# Recognition of a WXG100 protein by a nanobody

A helical valine lay at the centre of the site, surrounded by leucine and phenylalanine side chains from a nanobody. It belonged to the target, a WXG100 family type VII secretion protein from Mycobacteroides. All structures and binding effects described here were computed, not measured.

Target sequence: MIGTMTEIQWDMEAMRQTASILEGRADALRTKGASESGIATLVVTDITALAGRWRGPMADEITKHAEKISQAGSVSAETLDKLVAVYRSTADECDATEQQNGGFFV

Starting nanobody: EVQLQASGGGLVQAGGSLRLSCAASRSISSLLRMGWYRQAPGKQRELVASILLFGFTNYPDSVKGRFAISRDNAENTVYLQMNSLKPEDTAVYYCNTQDFGGREFWGQGTQVTVSS

Modelled complex:
Amino acid sequence: MIGTMTEIQWDMEAMRQTASILEGRADALRTKGASESGIATLVVTDITALAGRWRGPMADEITKHAEKISQAGSVSAETLDKLVAVYRSTADECDATEQQNGGFFV
Amino acid sequence: EVQLQASGGGLVQAGGSLRLSCAASRSISSLLRMGWYRQAPGKQRELVASILLFGFTNYPDSVKGRFAISRDNAENTVYLQMNSLKPEDTAVYYCNTQDFGGREFWGQGTQVTVSS
Repeated sequence: MIGTMTEIQWDMEAMRQTASILEGRADALRTKGASESGIATLVVTDITALAGRWRGPMADEITKHAEKISQAGSVSAETLDKLVAVYRSTADECDATEQQNGGFFV
Repeated sequence: EVQLQASGGGLVQAGGSLRLSCAASRSISSLLRMGWYRQAPGKQRELVASILLFGFTNYPDSVKGRFAISRDNAENTVYLQMNSLKPEDTAVYYCNTQDFGGREFWGQGTQVTVSS
């Protein structure tokens, strides 16, 4: 299904872009004097935007990430590093699953 | 180093259920990803379920809706609930984990045989 593959590729690209943004937020915490509460506000916005663009079945889980950070009111660089790793691994694993399901990727 | 012990395989009739367990030698809350793979004779190993830190799960179409992965951080154990089993689910099932450094660790397999 060409439309289904397009939606999956779009979702994975958006997730990778979000991971890169969050990586920059972690850097801001470490090297630029940003506050954890200030970064938390930006990260909630970043993840909420991802959830809104997400076409796949995991939109609720993405929304929960933003909700947890919003409720905590702060986020550490270490937490952002873990989110970056999770988002990148999710995108990579979805690509691999598409190959397993008979997709046209390598 | 993470050591993984898979268990819970066996012989079951089509339509039946099994629950596989994978016990880890260290805290699973410190690991990026845990997953279940299967390999039938003469076939490539394939992912059947994964669970990542922060709640993402992933399943191929062949098992989606029938298999469910979950974890118990207190027991350092990941489970695979397999429902509505079919003969084509017959395989050796392996659990696997990946740490945040990119290292992968594999358990010994557990045989699942589904008879018609």

Numbering runs sequentially along each chain and follows no antibody scheme. The valine, target Val86, adjoined a largely hydrophobic patch covered by the binder's CDR2 loop. Farther along the target, Glu93, Thr97 and Asn101 offered polar contacts. Each candidate was made from the best design so far, called the template.

## Leu32Ile/Ser50Arg

Binder Leu32, in CDR1, rested on target Ala85 and Val86, while Ser50, in CDR2, hydrogen-bonded to target Glu93. With Leu32Ile/Ser50Arg, predicted binding came out weaker than for the template, which was kept. No reliable pose emerged. Arginine may have been too long for the serine's place, although the mutations were not separated.

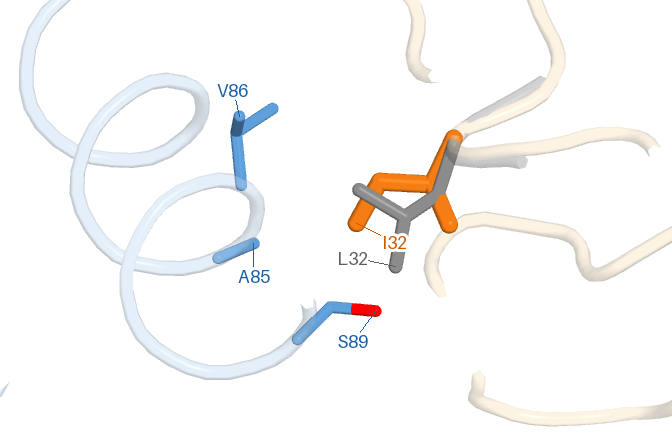
Leu32Ile laid onto the template's pose, with the old side chain gray, the new one orange, and target Ala85, Val86 and Ser89 blue. In every panel, a dashed line is a polar contact in that particular model; a bond that most other predictions lack is treated as absent in the text.

## Phe54Tyr/Thr57Trp

In CDR2, Phe54 lay against target His65, Lys82, Leu83 and Val86, with a backbone hydrogen bond to His65, while Thr57 only grazed target Met58. The Phe54Tyr/Thr57Trp mutant was expected to bind more avidly than the template, and replaced it.

Tyr54 retained the packing on His65, Leu83 and Val86 but lost the hydrogen bond. Trp57 reached target Pro57, and binder Leu32 gained target Ser89. Aromatic rings pack well on proline, which may explain the gain, but neither mutation was tested alone.

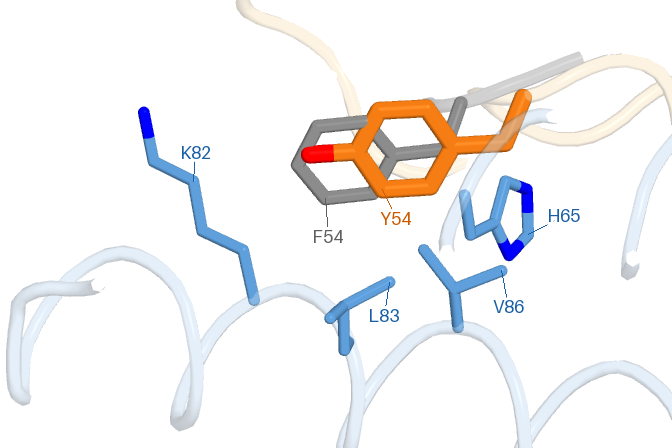
Phe54Tyr beside target His65, Lys82, Leu83 and Val86.

## Arg33Asn/Phe56Val

In the new template, Arg33 of CDR1 formed a salt bridge with target Glu93. Phe56 of CDR2 sat in a pocket of target Met15, Met58, Ile62, His65, Val86, Tyr87 and Thr90. The binder was modified through Arg33Asn/Phe56Val, and its predicted affinity fell sharply. The complex could not be modelled with confidence. The lost charge, an underfilled pocket or both could have been responsible.

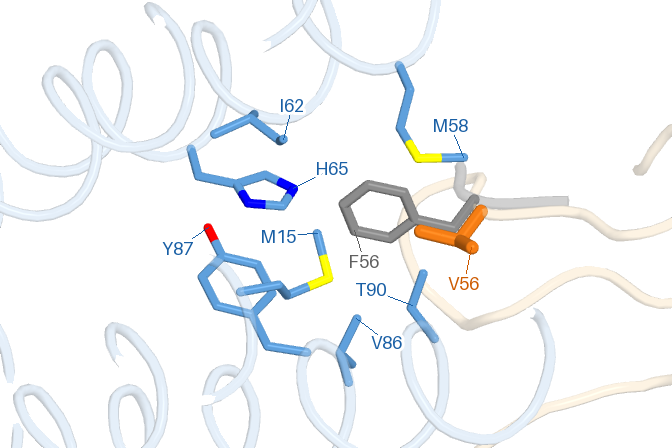
Phe56Val laid onto the template's pose among target Met15, Met58, Ile62, His65, Val86, Tyr87 and Thr90.

## Leu32Arg/Gly55Leu

Leu32 covered target Ala85, Val86 and Ser89, and Gly55 of CDR2 just brushed target Glu61. With Leu32Arg/Gly55Leu, computed binding came out far weaker than for the template, and the pose was uncertain. A charge may have been unwelcome on the mostly nonpolar patch, or the added leucine may have crowded CDR2.

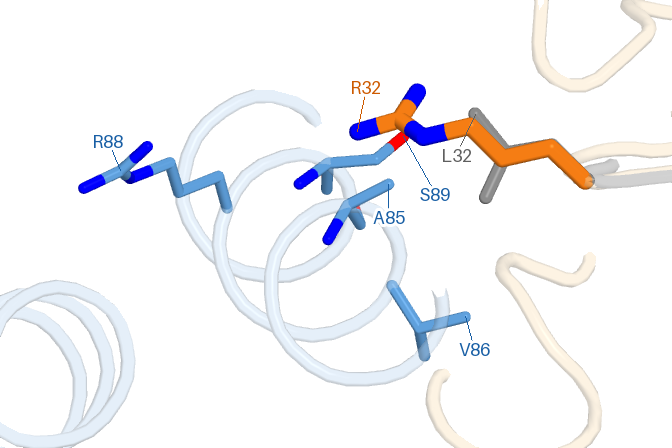
Leu32Arg superimposed on the template's pose near target Ala85, Val86, Arg88 and Ser89.

## Tyr54Thr

The ring of binder Tyr54 lay across target His65, Leu83 and Val86. The Tyr54Thr mutant was expected to bind much less avidly than the template. Although it yielded no dependable structure, this single mutation suggested that a short, branched side chain could not span the surface that the ring had covered.

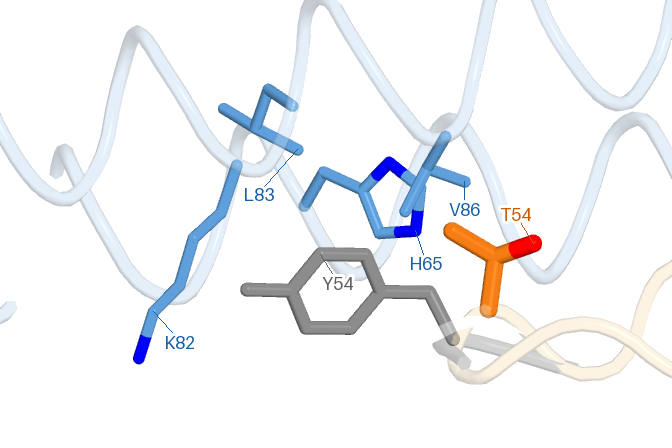
Tyr54Thr laid onto the template's pose beside target His65, Lys82, Leu83 and Val86.

## Phe100Trp

Phe100, in CDR3, leaned on target Lys82, Ala85 and Val86. When the binder was modified through Phe100Trp, its predicted affinity fell. The new contacts could not be assigned reliably, but the larger indole perhaps fitted less well against the helix.

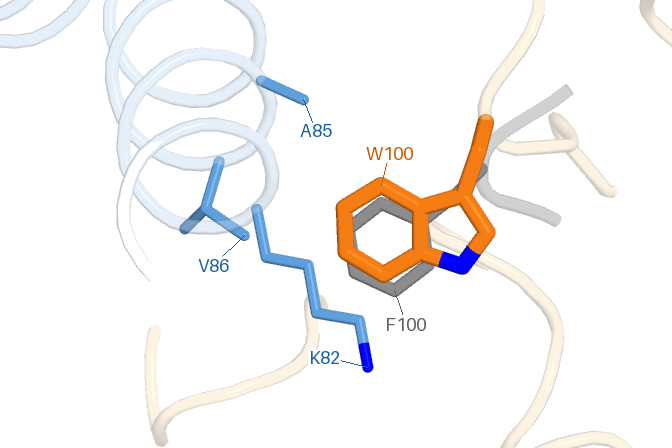
Phe100Trp beside target Lys82, Ala85 and Val86.

## Arg33Asn

Binder Arg33 both packed against target Glu93 and paired with its charge. With Arg33Asn alone, predicted binding came out far weaker than for the template, with no trustworthy pose. Short, neutral asparagine presumably could not replace the salt bridge. This mutation could therefore have accounted for the Arg33Asn/Phe56Val result, leaving the valine's effect unknown.

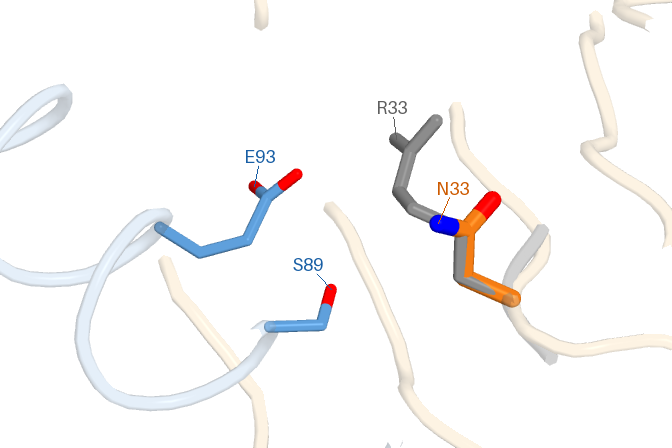
Arg33Asn superimposed on the template's pose near target Ser89 and Glu93.

## Arg33Phe/Phe56Leu

This candidate altered both the arginine paired with target Glu93 and the phenylalanine seated in the hydrophobic pocket. The Arg33Phe/Phe56Leu mutant was expected to bind far less avidly than the template. Its placement was unresolved. Removal of the positive charge seemed explanation enough, so little could be inferred about the leucine.

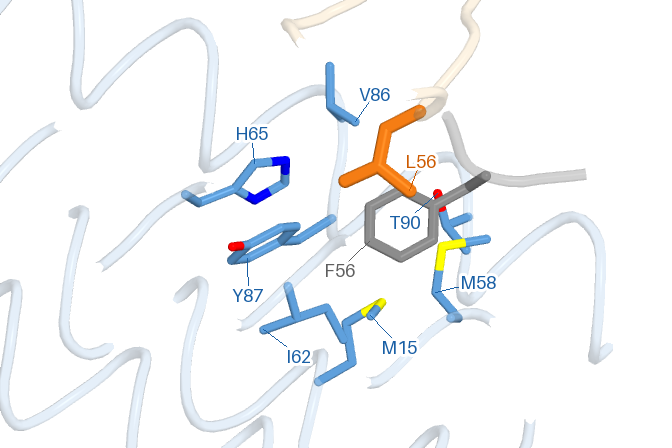
Phe56Leu among target Met15, Met58, Ile62, His65, Val86, Tyr87 and Thr90.

## Tyr54Gln/Phe56Leu

The rings of binder Tyr54 and Phe56 both touched target His65 and Val86. The binder was modified through Tyr54Gln/Phe56Leu, and its computed affinity dropped steeply. No convincing pose was found. As with threonine, losing the ring at position 54 was a plausible cause, though the pair did not isolate it.

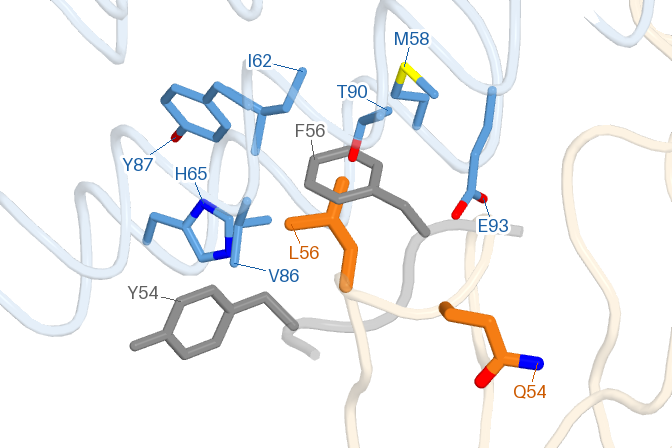
Tyr54Gln/Phe56Leu with target Met58, Ile62, His65, Val86, Tyr87, Thr90 and Glu93.

## Tyr54Met/Gly55Val

Tyr54 contacted target His65, Leu83 and Val86, whereas its neighbour Gly55 scarcely met target Glu61. With Tyr54Met/Gly55Val, predicted binding came out much weaker than for the template, and the geometry remained in doubt. A flexible hydrophobic chain may have been a poor substitute for a flat ring, or branched valine may have strained the loop.

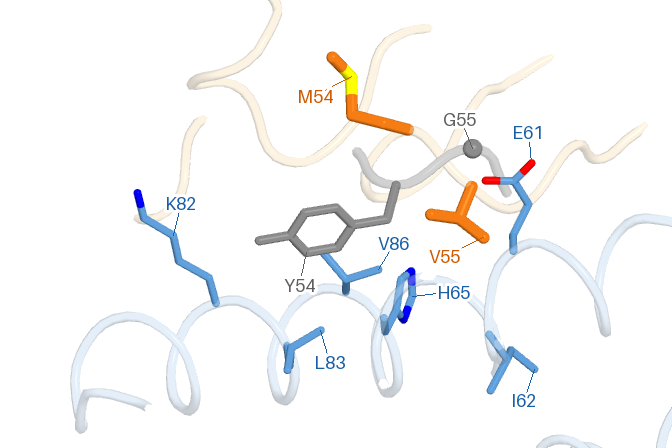
Tyr54Met/Gly55Val laid onto the template's pose near target Glu61, Ile62, His65, Lys82, Leu83 and Val86.

## Leu32Tyr/Tyr54Arg

Binder Leu32 and Tyr54 converged on target Val86 from different loops. The Leu32Tyr/Tyr54Arg mutant was expected to bind far less avidly than the template. Without a reliable model, the likely causes were excess bulk at position 32, a charge replacing the ring at position 54, or both.

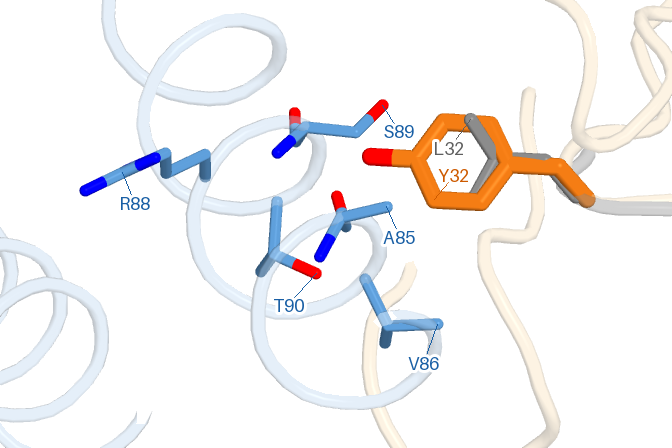
Leu32Tyr superimposed on the template's pose beside target Ala85, Val86, Arg88, Ser89 and Thr90.

## Asn58Asp

Asn58, in CDR2, rested against target Glu93. Once the binder was modified through Asn58Asp, its predicted affinity fell greatly, and no secure pose remained. Because aspartate has nearly the shape of asparagine, repulsion from the target's carboxylate was the simplest interpretation.

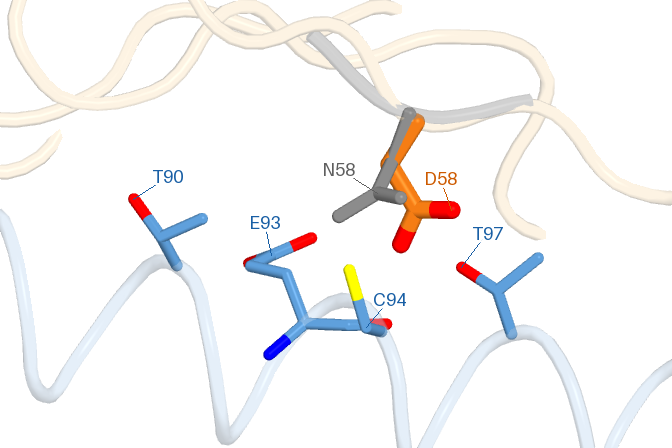
Asn58Asp laid onto the template's pose near target Thr90, Glu93, Cys94 and Thr97.

## Asn58His

The same asparagine beside target Glu93 was next replaced by histidine. With Asn58His, modelled binding came out weaker than for the template, which was still the Phe54Tyr/Thr57Trp design.

His58 packed against target Cys94 and Thr97 and hydrogen-bonded to the latter, while binder Phe56 gained target Glu61. However, Asp61 of the binder's framework lost a hydrogen bond to target Asn101. The larger side chain may have made local contacts at the expense of the fit elsewhere.

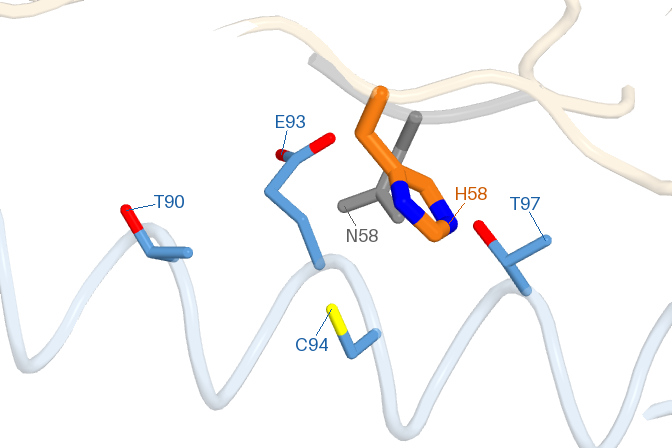
Asn58His beside target Thr90, Glu93, Cys94 and Thr97.

## Leu52His

Leu52, in CDR2, presented a nonpolar side chain to target Ser89. The Leu52His mutant was expected to bind far more avidly than the template, and took its place.

His52 hydrogen-bonded to target Ser89 and packed against Ser89, Thr90 and Glu93. Binder Leu47, in the framework, also came into contact with Glu93. The imidazole probably suited this polar stretch of helix because it offered a hydrogen-bonding partner with roughly the bulk of leucine.

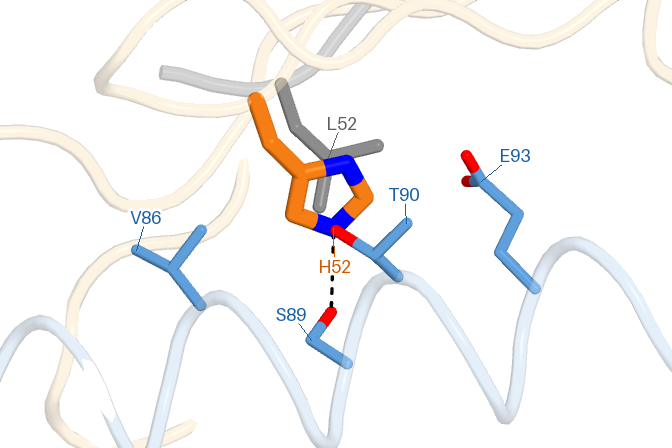
Leu52His beside target Val86, Ser89, Thr90 and Glu93.

## Leu32Val/Arg33Tyr

Leu32 still covered target Ala85, Val86 and Ser89, and Arg33 still paired with target Glu93. The binder was modified through Leu32Val/Arg33Tyr, and its predicted affinity fell sharply, leaving the pose undetermined. The result matched the earlier losses of the arginine, although the shorter valine may also have contributed.

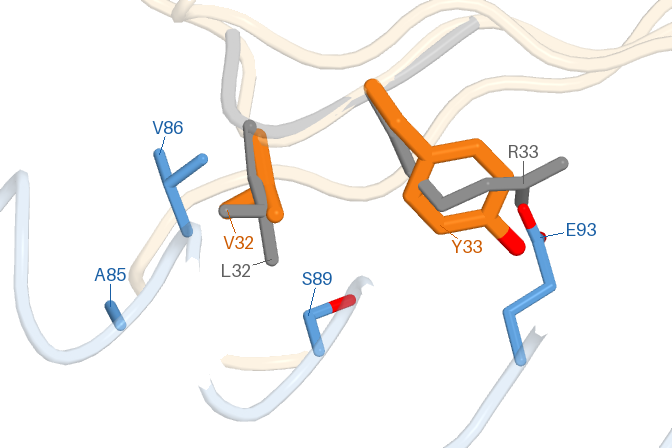
Leu32Val/Arg33Tyr laid onto the template's pose near target Ala85, Val86, Ser89 and Glu93.

## Leu32Val/Phe56Tyr

Leu32 shared target Val86 with binder Phe56, which also touched target Met58, Ile62, Tyr87 and Thr90. With Leu32Val/Phe56Tyr, computed binding came out far weaker than for the template. No credible complex resulted. Burying a hydroxyl in the pocket could have been costly, as could shortening the side chain at position 32.

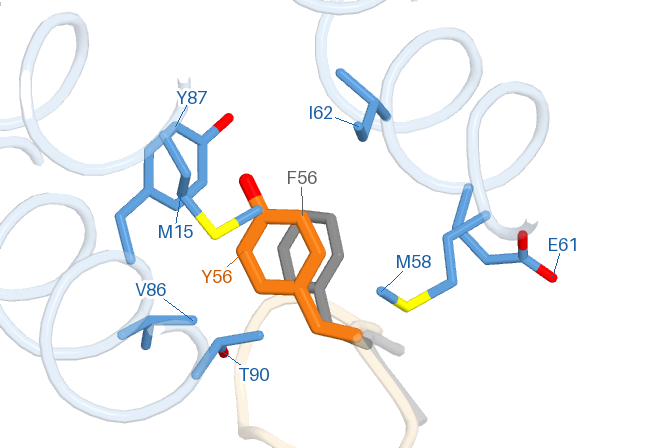
Phe56Tyr superimposed on the template's pose among target Met15, Met58, Glu61, Ile62, Val86, Tyr87 and Thr90.

## Gly55Ser/Phe56Leu

Gly55 made only glancing contact with target Glu61, while its neighbour Phe56 occupied the pocket. The Gly55Ser/Phe56Leu mutant was expected to bind more avidly than the template, and was carried forward.

Ser55 still hardly reached Glu61, and Leu56 nestled among target Met15, Met58, His65, Val86, Tyr87 and Thr90. Binder Tyr54 gained a backbone hydrogen bond to target His65 and packing against Lys82. Binder His52 and Phe100 lost their packing on target Glu93 and Val86, respectively. The loop may have settled more favourably, though neither mutation could be credited alone. The earlier losses with Phe56Leu had thus probably arisen from the accompanying mutations, although the template had also changed.

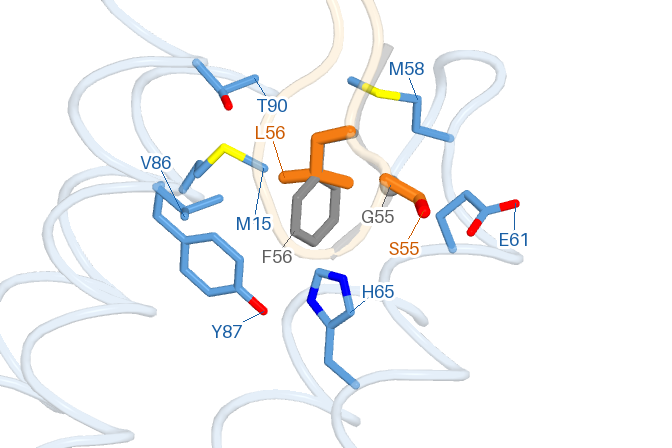
Gly55Ser/Phe56Leu with target Met15, Met58, Glu61, His65, Val86, Tyr87 and Thr90.

## Ser55Arg/Trp57Tyr

Ser55 skimmed target Glu61, and Trp57 lay on target Pro57 and Met58. The binder was modified through Ser55Arg/Trp57Tyr, and its predicted affinity held about steady, so the template was retained.

Arg55 packed against Glu61 and formed a salt bridge with it, while Tyr57 kept the tryptophan's partners. The contacts did not explain the lack of gain. An exposed ion pair may have been worth little, or the smaller ring may have offset it.

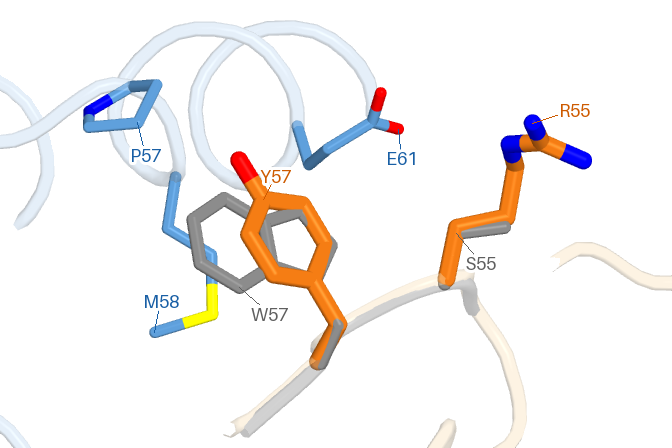
Ser55Arg/Trp57Tyr beside target Pro57, Met58 and Glu61.

## Leu52His/Phe54Tyr/Gly55Ser/Phe56Leu/Thr57Trp

The best design overall carried these five mutations, all in CDR2. It was predicted to bind far more strongly than the starting nanobody, and its interface was modelled with confidence.

Final nanobody: EVQLQASGGGLVQAGGSLRLSCAASRSISSLLRMGWYRQAPGKQRELVASIHLYSLWNYPDSVKGRFAISRDNAENTVYLQMNSLKPEDTAVYYCNTQDFGGREFWGQGTQVTVSS

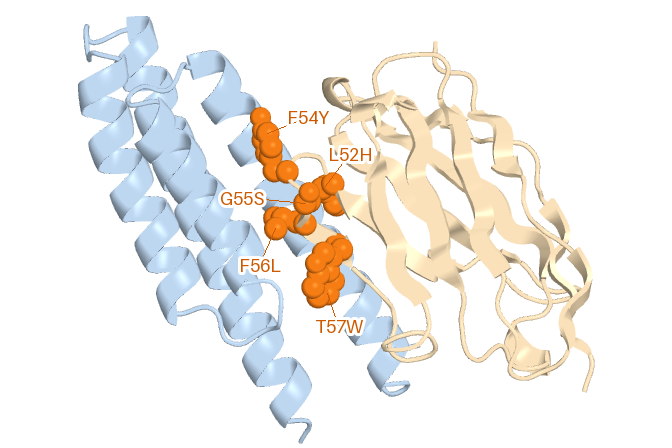
The final complex, with the target pale blue, the binder pale orange and the mutated side chains as orange spheres.

## What the target asked of a binder

Around target Val86, the predictions favoured nonpolar packing: an aromatic ring at binder position 54 and a hydrophobic side chain at 56, where leucine did best in company with Ser55. Binder Leu32 and Phe100 flanked this patch, and an aromatic residue at 57 covered target Pro57 and Met58.

Along the polar stretch, they favoured binder His52 for hydrogen bonds to target Ser89 and Thr90, and binder Arg33 for its salt bridge to target Glu93. In the final model, binder Ser50, Asn58 and Asp61 added hydrogen bonds to target Glu93, Thr97 and Asn101, respectively.

The predictions argued against removing Arg33, giving up the ring at 54, enlarging Phe100, or placing histidine or especially aspartate at 58. Every candidate that replaced Leu32, put arginine at 50, leucine or valine at 55, or valine or tyrosine at 56 also fared worse, but those cautions rested on paired mutations.